The surface this binder covered was mostly helical, a mix of nonpolar patches and polar or charged side chains, bordered by loops and a strand. It belonged to an ABM domain-containing protein from Alphaproteobacteria, and the binder was a nanobody. Every structure and binding change here came from a computational model's assessment, not from measurement.

The target sequence: MIIVTGAFTAHPDTIGRLMEICVAHSRRSRMELGCIKHHVYANCEDPLKLFFYEEWTDEDALRAHFNVPESNAFVAEARSLAADGVGPTVFTGDRQ

The starting nanobody: QVQLVETGGGLVQAGGSLRLSCAASGNIFDGLILGWYRQAPGKQRELVAAIAGGGFLKYADSVQGRFTISRDNAKNAVYLQMNSLTPEDTAVYFCNALMFPSPRSLRLRDYWGQGTQVTVSS

Backbone model:
């Protein structure tokens, strides 16, 4: 199982659009083969910070995700709207 | 390892045009996102233009309609056509590629060129 995290910090004037495209990206990504979880969360202590938590069945599923044109379009637009970003950060591990 | 080299910068009069080129060694055109950024003196680096799969294009508002990003996979190159230049376009321009460093990597990496100076005189 592969866990992926990512984060963006928006500007005050871009947070609305960034949230919109983040939600759309998660909804579309959850329909991909091998996507177990894909959700975006707002930081309750800083409303400009958005966090992604993702679970994928294996490396092939995650790599297929990174080749989806709509996913790449999202990343390009999110990078243009964000003041800062972290990730994606990929973790591998065994399930309990 | 990917290396990016920008060319085509220089001095141009306001209203003029330049075409920037980014030559790559390695497999840049399996890249997820290719882009041009710029940094003016005393300012943060900012996105100018990006191109991604599926025909996605993004431009900064300040360059929309004046600048065009393009790619040529056969030449392993990315271009920025800059028209109707103004002194506010004066900056160091950087080529960027967001891609995996190898076929087996899961770590997405940014690669940057050294930059090329564009100076627009009034």
């Amino acid at each position: 199982m592969i866990i992926v995290t990512g984060a963006f910090t928006a500007h005050p004037d871009t947070i609305g659009r960034l949230m919109e495209i983040c939600v759309a990206h998660s909804r579309r990504s959850r329909m991909e083969l091998g996507c177990i979880k894909h959700h975006v969360y707002a930081n309750c202590e800083d409303p400009l910070k958005l966090f992604f938590y993702e679970e994928w069945t294996d490396e092939d599923a995650l790599r297929a995700h990174f080749n989806v044109p709509e996913s790449n379009a999202f990343v390009a637009e999110a990078r243009s709207l964000a003041a800062d970003g972290v990730g994606p950060t990929v973790f591998t591990g065994d399930r309990q | 390892q990917v290396q990016l080299v920008e060319t085509g910068g220089g001095l141009v009069q306001a209203g003029g045009s330049l075409r920037l080129s980014c030559a790559a060694s390695g497999n840049i055109f399996d890249g997820l996102i290719l882009g041009w950024y710029r940094q003016a003196p005393g300012k943060q680096r900012e996105l100018v233009a990006a191109i991604a799969g599926g025909g996605f294009l993004k431009y900064a508002d300040s360059v929309q309609g004046r600048f065009t990003i393009s790619r040529d996979n056969a030449k392993n190159a990315v271009y920025l056509q800059m028209n109707s230049l103004t002194p506010e376009d004066t900056a160091v321009y950087f080529c960027n590629a967001l891609m995996f460093p190898s076929p087996r990597s899961l770590r997405l990496r940014d690669y940057w060129g050294q930059g090329t100076q564009v100076t627009v005189s009034s």

We number each chain sequentially, without an antibody scheme. Among the residues named, 11 and 59 through 90 are the target's, and all others are the binder's. Each variant was built on and compared with the reference, the best design up to that point.

## Variant 1

We began with I33Q/F100L. Ile33 in CDR1 lay against the target's Val75 and Ala76, and Phe100 in CDR3 against its Phe66. The binder bearing both was predicted to stick about as well as the reference, which stayed. Gln33 kept only Ala76, while Leu100 held Phe66 and Leu108 joined it, perhaps compensating.

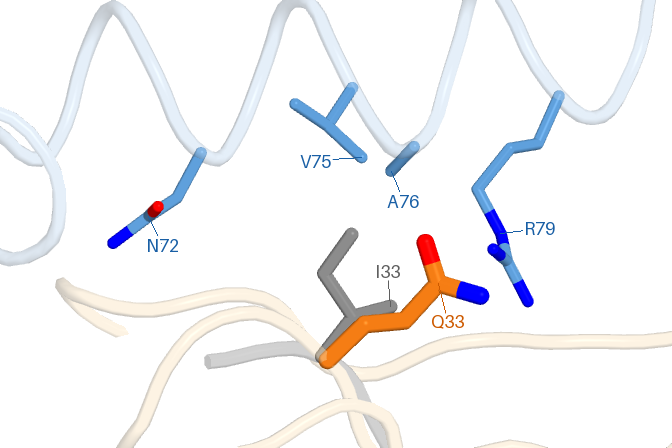
I33Q near Val75 and Ala76, with the old side chain gray, the new one orange and target residues blue. Dashes in these pictures mark polar contacts in a single prediction; some don't hold up in repeat predictions, and the text doesn't count them.

## Variant 2

A52V/G53T changed CDR2, where Ala52 touched Asn72 and Gly53 grazed Pro69. With these introduced, predicted binding improved, giving a new reference. Val52 reached Pro69 as well, and Thr53 met Asn67 and hydrogen-bonded to Asn72. The larger side chains probably filled spare room, although contacts also shifted elsewhere, with framework Gln44 reaching the target's His11.

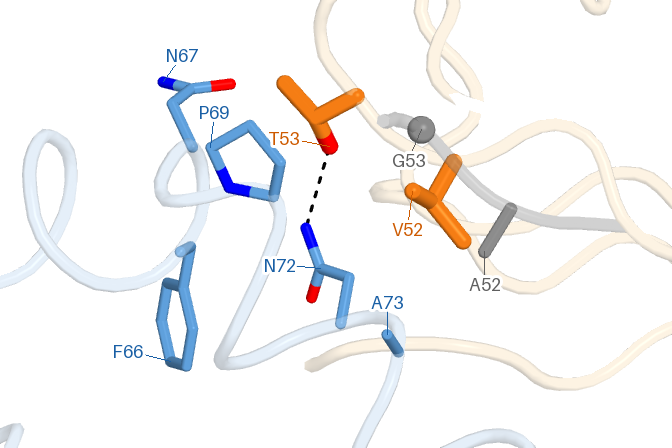
A52V/G53T beside Asn67, Pro69 and Asn72.

## Variant 3

L32Y/L98V replaced Leu32, which rested on Phe66 and Asn72, and Leu98, which skimmed Val75 and Arg79. Computed binding went down. Tyr32 found no stable partner, Val98 hardly reached Arg79, and Ile33 lost Val75 and Ala76. Tyrosine may have been too bulky, unsettling CDR1.

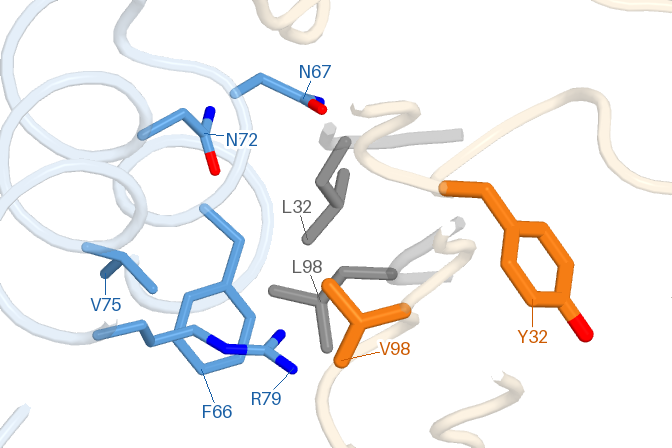
L32Y/L98V with Phe66, Asn72, Val75 and Arg79.

## Variant 4

In F56I/P101D, Phe56 of CDR2 had leaned on Pro69, while Pro101 of CDR3 had no lasting target contact. This binder was predicted to stick far better and became the reference. Ile56 still touched Pro69, and Asp101 remained unengaged, so local contacts explained little. Elsewhere, Tyr37 hydrogen-bonded to Arg79, Phe100 reached Arg63 and Leu106 reached Leu62, suggesting that the nanobody had settled differently.

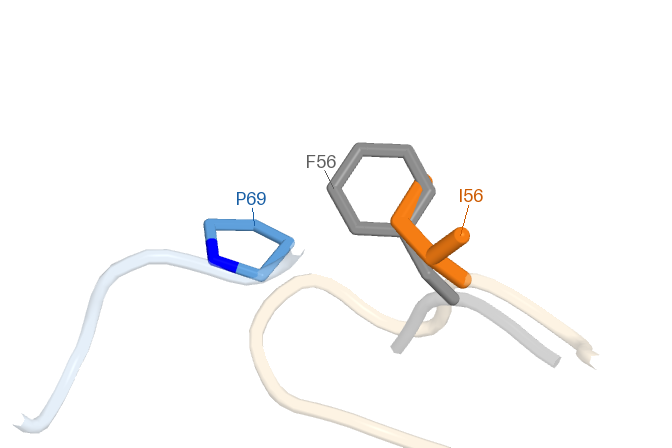
F56I next to Pro69.

## Variant 5

I33T/V52I altered Ile33, then against Asn72, Val75 and Ala76, and Val52, against Pro69 and Asn72. Modelled binding declined sharply. Thr33 gained a hydrogen bond to Arg79 but left Val75 and Ala76, while Ile52 kept both partners. Since Gln33 had been tolerated earlier, polarity alone was an unlikely explanation; crowding at 52 may have contributed.

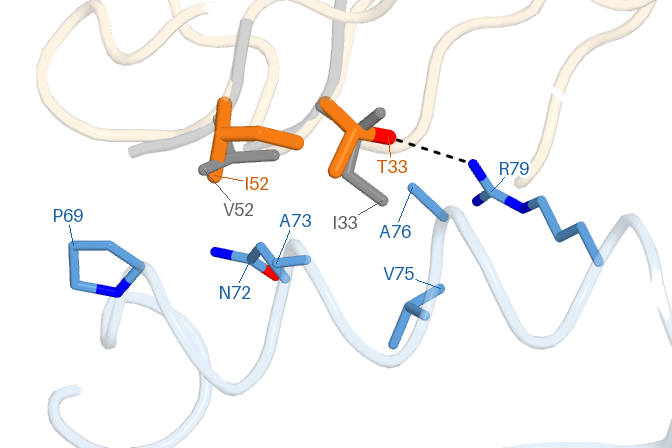
I33T/V52I among Pro69, Asn72, Val75, Ala76 and Arg79.

## Variant 6

K58V/F100Y replaced CDR2's Lys58, which touched Ala73 and formed a salt bridge with Glu77, and Phe100, which covered Arg63 and Phe66. Expected binding stayed roughly flat, and the reference stood. Val58 gave up the bridge, while Tyr100 kept the ring's packing and hydrogen-bonded to Asn67. Either these offset each other or neither mattered much.

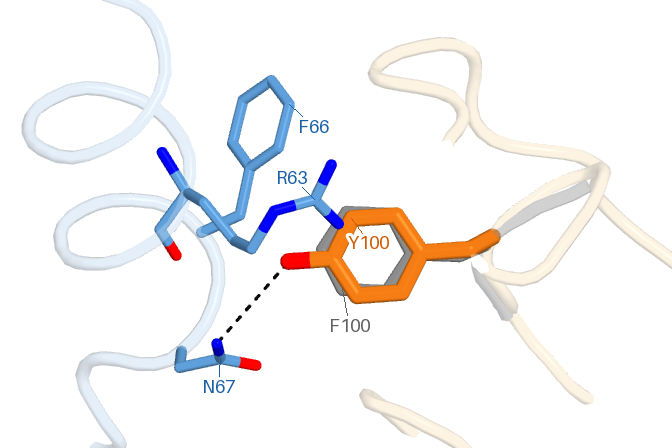
F100Y with Arg63, Phe66 and Asn67.

## Variant 7

P103W/L106W changed CDR3, where Pro103 made a backbone hydrogen bond to Arg63 and Leu106 nestled against Glu59, Leu62 and Arg63. The resulting binder was predicted to stick less well. Trp103 kept the bond and Trp106 added Phe66 and Val90, but Phe100 left Arg63 and Tyr37 lost its bond to Arg79. The extra bulk probably displaced other contacts.

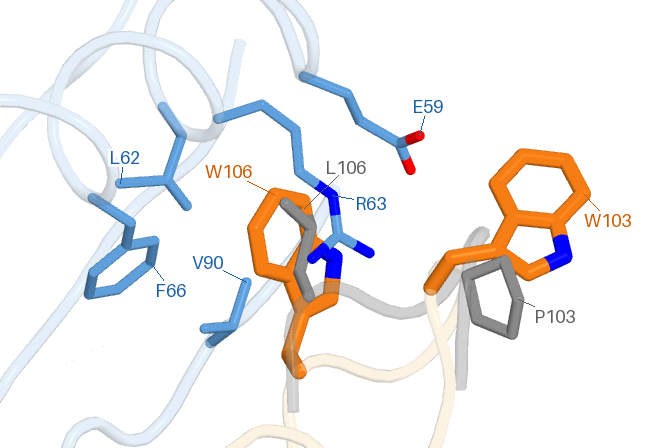
P103W/L106W around Glu59, Leu62, Arg63, Phe66 and Val90.

## Variant 8

For L32T/V52T, Leu32 had been brushing Phe66, Asn67 and Asn72, and Val52 lay on Pro69 and Asn72. With both introduced, predicted binding fell steeply. Each threonine packed only against Asn72, and Tyr37 lost its hydrogen bonds to Arg79 and the Ala76 backbone. Threonine resembles valine in shape, so its hydroxyl may have suited the nonpolar Pro69 poorly.

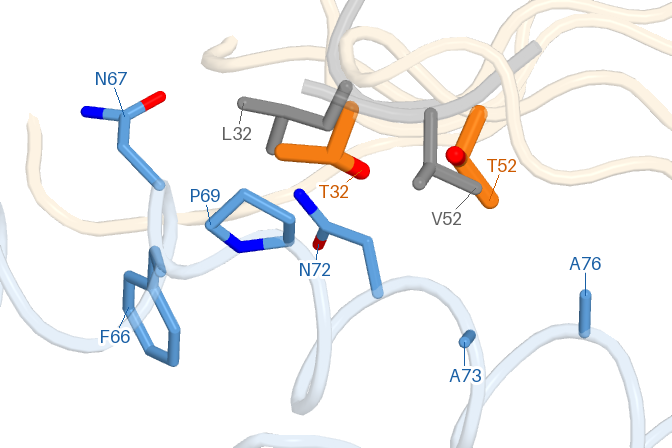
L32T/V52T near Phe66, Asn67, Pro69 and Asn72.

## Variant 9

T53S/R104G involved Thr53, packed against Asn67 and bonded to Asn72, and Arg104, whose backbone bonded to Arg63. Computed binding dropped. Ser53 hydrogen-bonded to Asn72 and the Asn67 backbone but no longer packed there. Gly104 kept its bond, while Pro103 lost its own. A missing methyl group or a floppier loop could have been responsible.

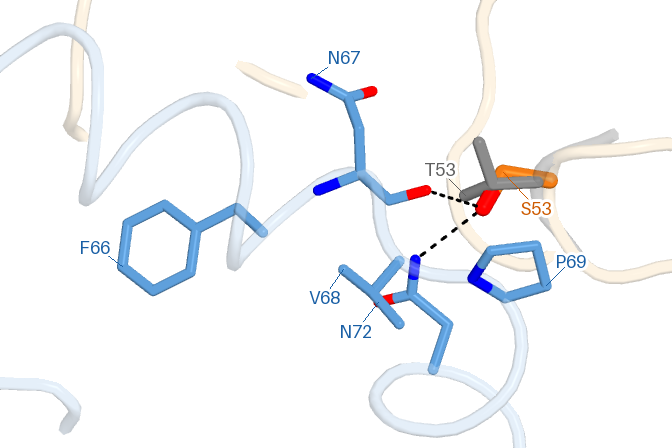
T53S beside Asn67 and Asn72.

## Variant 10

K58V/R104Y again removed Lys58 from Ala73 and Glu77, this time along with Arg104, backbone-bonded to Arg63. This binder was expected to stick about as well as the reference, which remained. Val58 touched Ala73, and Tyr104 only grazed Arg63. Both the salt bridge and this backbone bond looked dispensable.

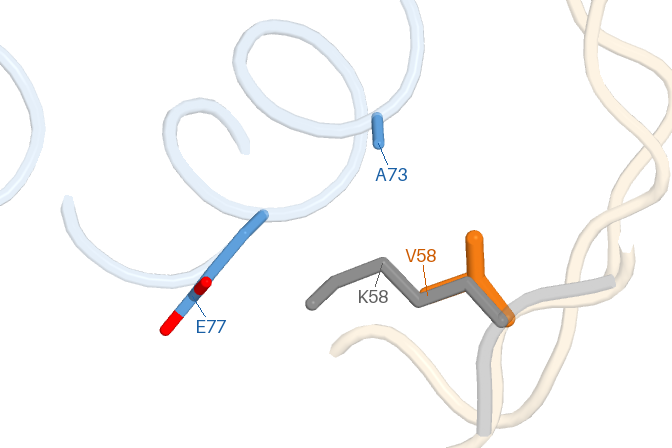
K58V with Ala73 and Glu77.

## Variant 11

L32F/F100V exchanged Leu32, lightly touching Phe66, Asn67 and Asn72, and Phe100, seated on Arg63 and Phe66. Modelled binding declined. Phe32 pressed on all its neighbors, but Val100 lost steady contact, and the backbone bonds from Pro103 and Ser105 to Arg63 disappeared. Valine was probably too short to anchor the loop.

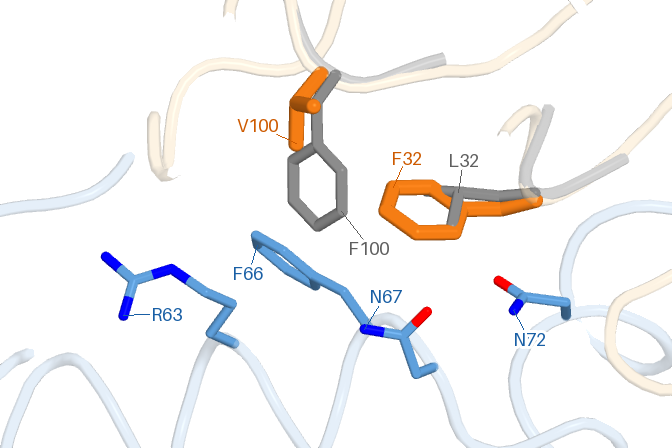
L32F/F100V with Arg63, Phe66, Asn67 and Asn72.

## Variant 12

G31A/L98R changed Gly31 in CDR1, which had no consistent partner, and Leu98 in CDR3, at the fringe of Val75 and Arg79. Predicted binding went up, and this became the reference. Ala31 stayed off the target, while Arg98 packed against Val75 despite the nearby positive charge of Arg79. Longer reach may have helped, or alanine may have stiffened CDR1.

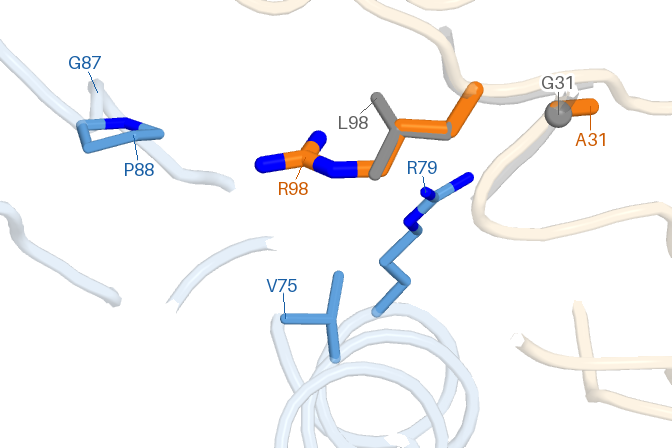
G31A/L98R near Val75 and Arg79.

## Variant 13

P103E/L106D replaced Pro103, backbone-bonded to Arg63, and Leu106, lying against Glu59, Leu62 and Arg63. The binder bearing these was predicted to stick far worse, and it could not be placed reliably. Aspartate would plausibly be unwelcome beside nonpolar Leu62 and acidic Glu59.

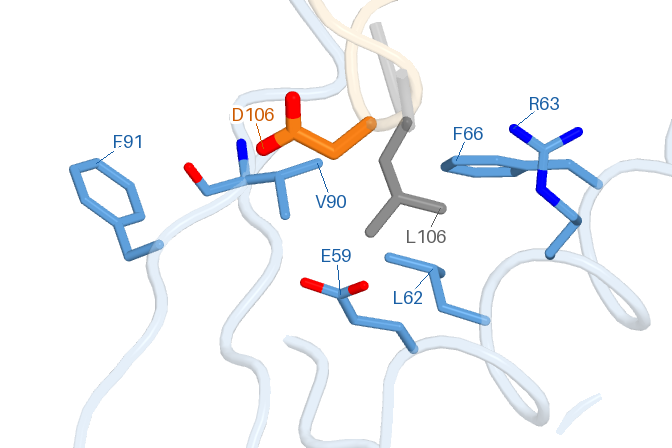
L106D laid onto the earlier design's pose, near Glu59, Leu62 and Arg63.

## Variant 14

In L32S/R98Y, Leu32 had rested against Asn67, and Arg98 against Val75, near Arg79. Computed binding declined severely. Ser32 made only glancing contacts, while Tyr98 packed on Val75 and Arg79. Phe100 left Arg63 and Leu108 left Pro88, suggesting that the disturbance spread through CDR3.

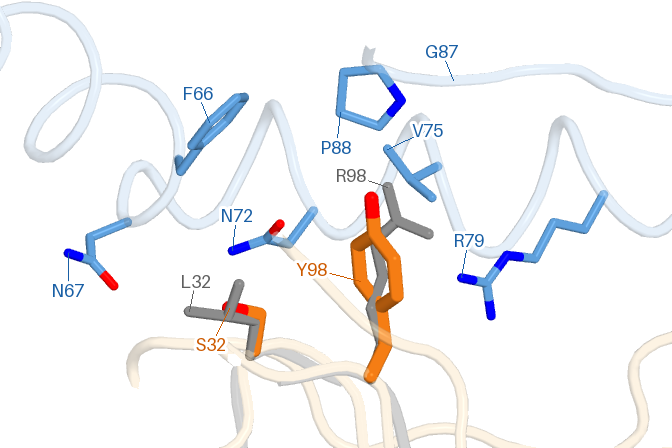
L32S/R98Y with Phe66, Asn67, Asn72, Val75 and Arg79.

## Variant 15

K58V/R98Y replaced Lys58, by then touching only Ala73, and Arg98, on Val75. Expected binding held about level, leaving the reference in place. Val58 skimmed Ala73, and Tyr98 again covered Val75 and Arg79. Tyrosine thus seemed acceptable, which pointed to L32S as the likely cause of the previous loss.

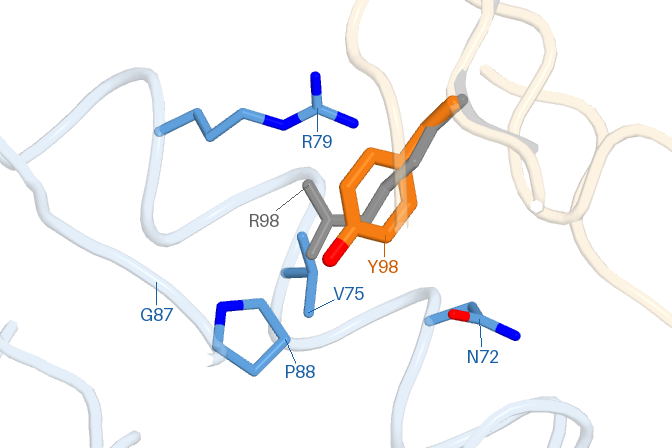
R98Y beside Val75 and Arg79.

## Variant 16

T53I/F100M altered Thr53, which touched Asn67 and Pro69 and bonded to Asn72, and Phe100, on Arg63 and Phe66. This binder was predicted to stick much less well. Ile53 kept only Asn67 and Met100 only Phe66. Because leucine at 100 had been tolerated earlier, the lost hydroxyl at 53 was the stronger suspect.

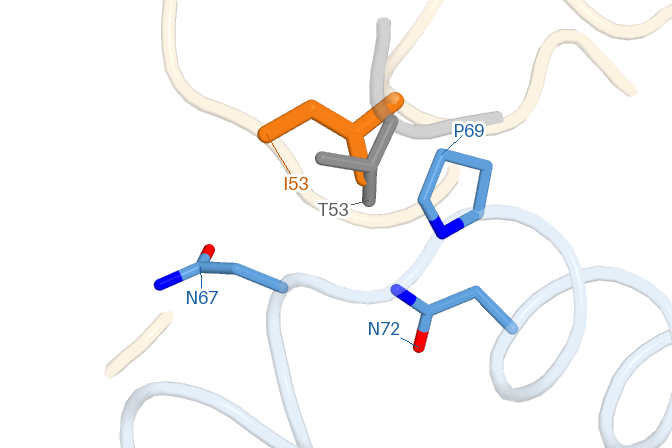
T53I with Asn67, Pro69 and Asn72.

## Variant 17

F100P/S105G removed the ring covering Arg63 and Phe66, and the serine whose backbone bonded to Arg63. Modelled binding fell heavily, with no trustworthy arrangement of the complex. Proline restricts a backbone and glycine loosens it, so CDR3 may have lost its shape.

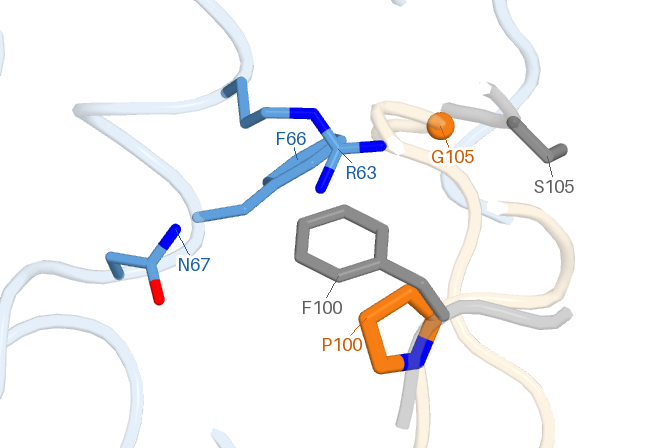
F100P/S105G laid onto the earlier design's pose, near Arg63 and Phe66.

## Variant 18

F100Y/L106F enlarged Phe100, on Arg63 and Phe66, and Leu106, on Glu59, Leu62 and Arg63. Predicted binding went far down, and the binder's position was uncertain. Tyr100 had been tolerated on an earlier reference, so a ring at 106 was the likelier problem, consistent with the milder loss involving tryptophan.

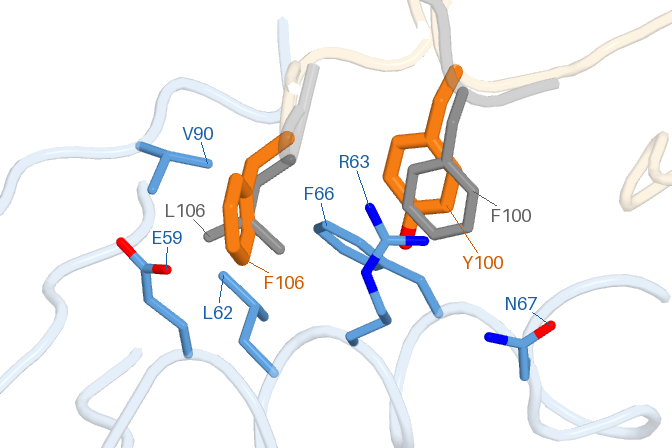
F100Y/L106F laid onto the earlier design's pose, near Glu59, Leu62, Arg63 and Phe66.

## Variant 19

L32W/P103Y replaced Leu32, against Asn67, and Pro103, backbone-bonded to Arg63. The binder bearing them was expected to stick far worse, and no dependable complex emerged. Either ring might have crowded the interface, but there were no contacts to settle the question.

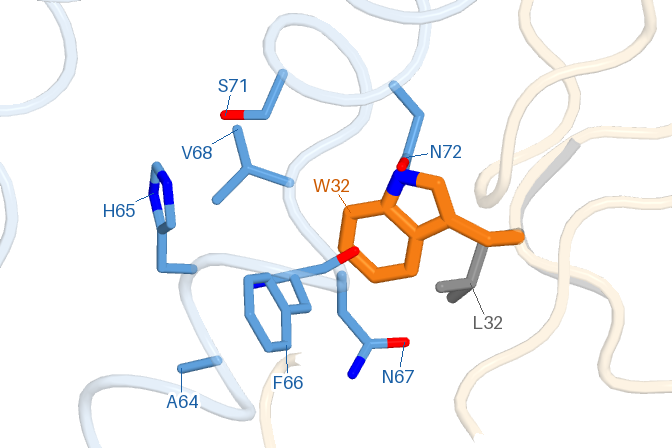
L32W laid onto the earlier design's pose, near Phe66, Asn67 and Asn72.

## The design and its target

The best design overall was variant 12, carrying G31A/A52V/G53T/F56I/L98R/P101D. It had a confidently modelled interface and was predicted to bind far better than the starting nanobody.

Its sequence: QVQLVETGGGLVQAGGSLRLSCAASGNIFDALILGWYRQAPGKQRELVAAIVTGGILKYADSVQGRFTISRDNAKNAVYLQMNSLTPEDTAVYFCNARMFDSPRSLRLRDYWGQGTQVTVSS

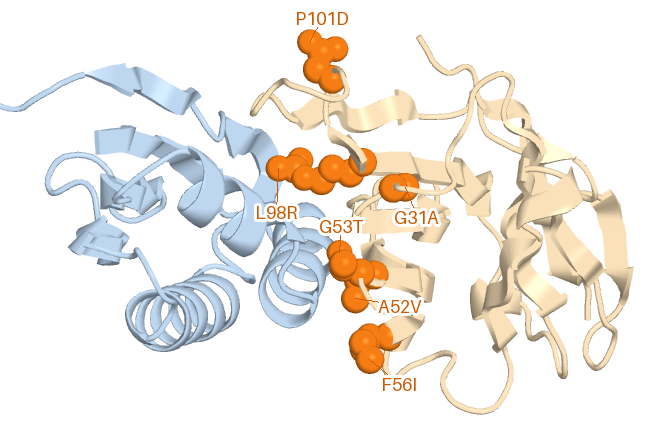
The final complex, with the target pale blue, the binder pale orange and side chains differing from the start as orange spheres.

So what did this target want? Substitutions came in pairs, making individual preferences inferences. Around the target's Asn67, Pro69 and Asn72, the predictions favored valine at binder position 52 and threonine at 53, which offered both packing and a hydroxyl. Along Glu59, Leu62, Arg63 and Phe66, they favored a sizeable hydrophobic residue such as phenylalanine at 100, leucine at 106, and backbone hydrogen bonds from Pro103 and Ser105.

The target's Arg79 was held by Asn96, Asp110 and framework Tyr37, while Ile33 and a large side chain at 98, arginine or tyrosine, covered Val75. Ile56 and Asp101 were favored together for unclear reasons, and position 58 needed no salt bridge.

The predictions argued against replacing Leu32 or Pro103, putting an acid or a ring at 106, or shrinking 100 to valine or proline. Added contacts tended not to pay when established ones were lost elsewhere.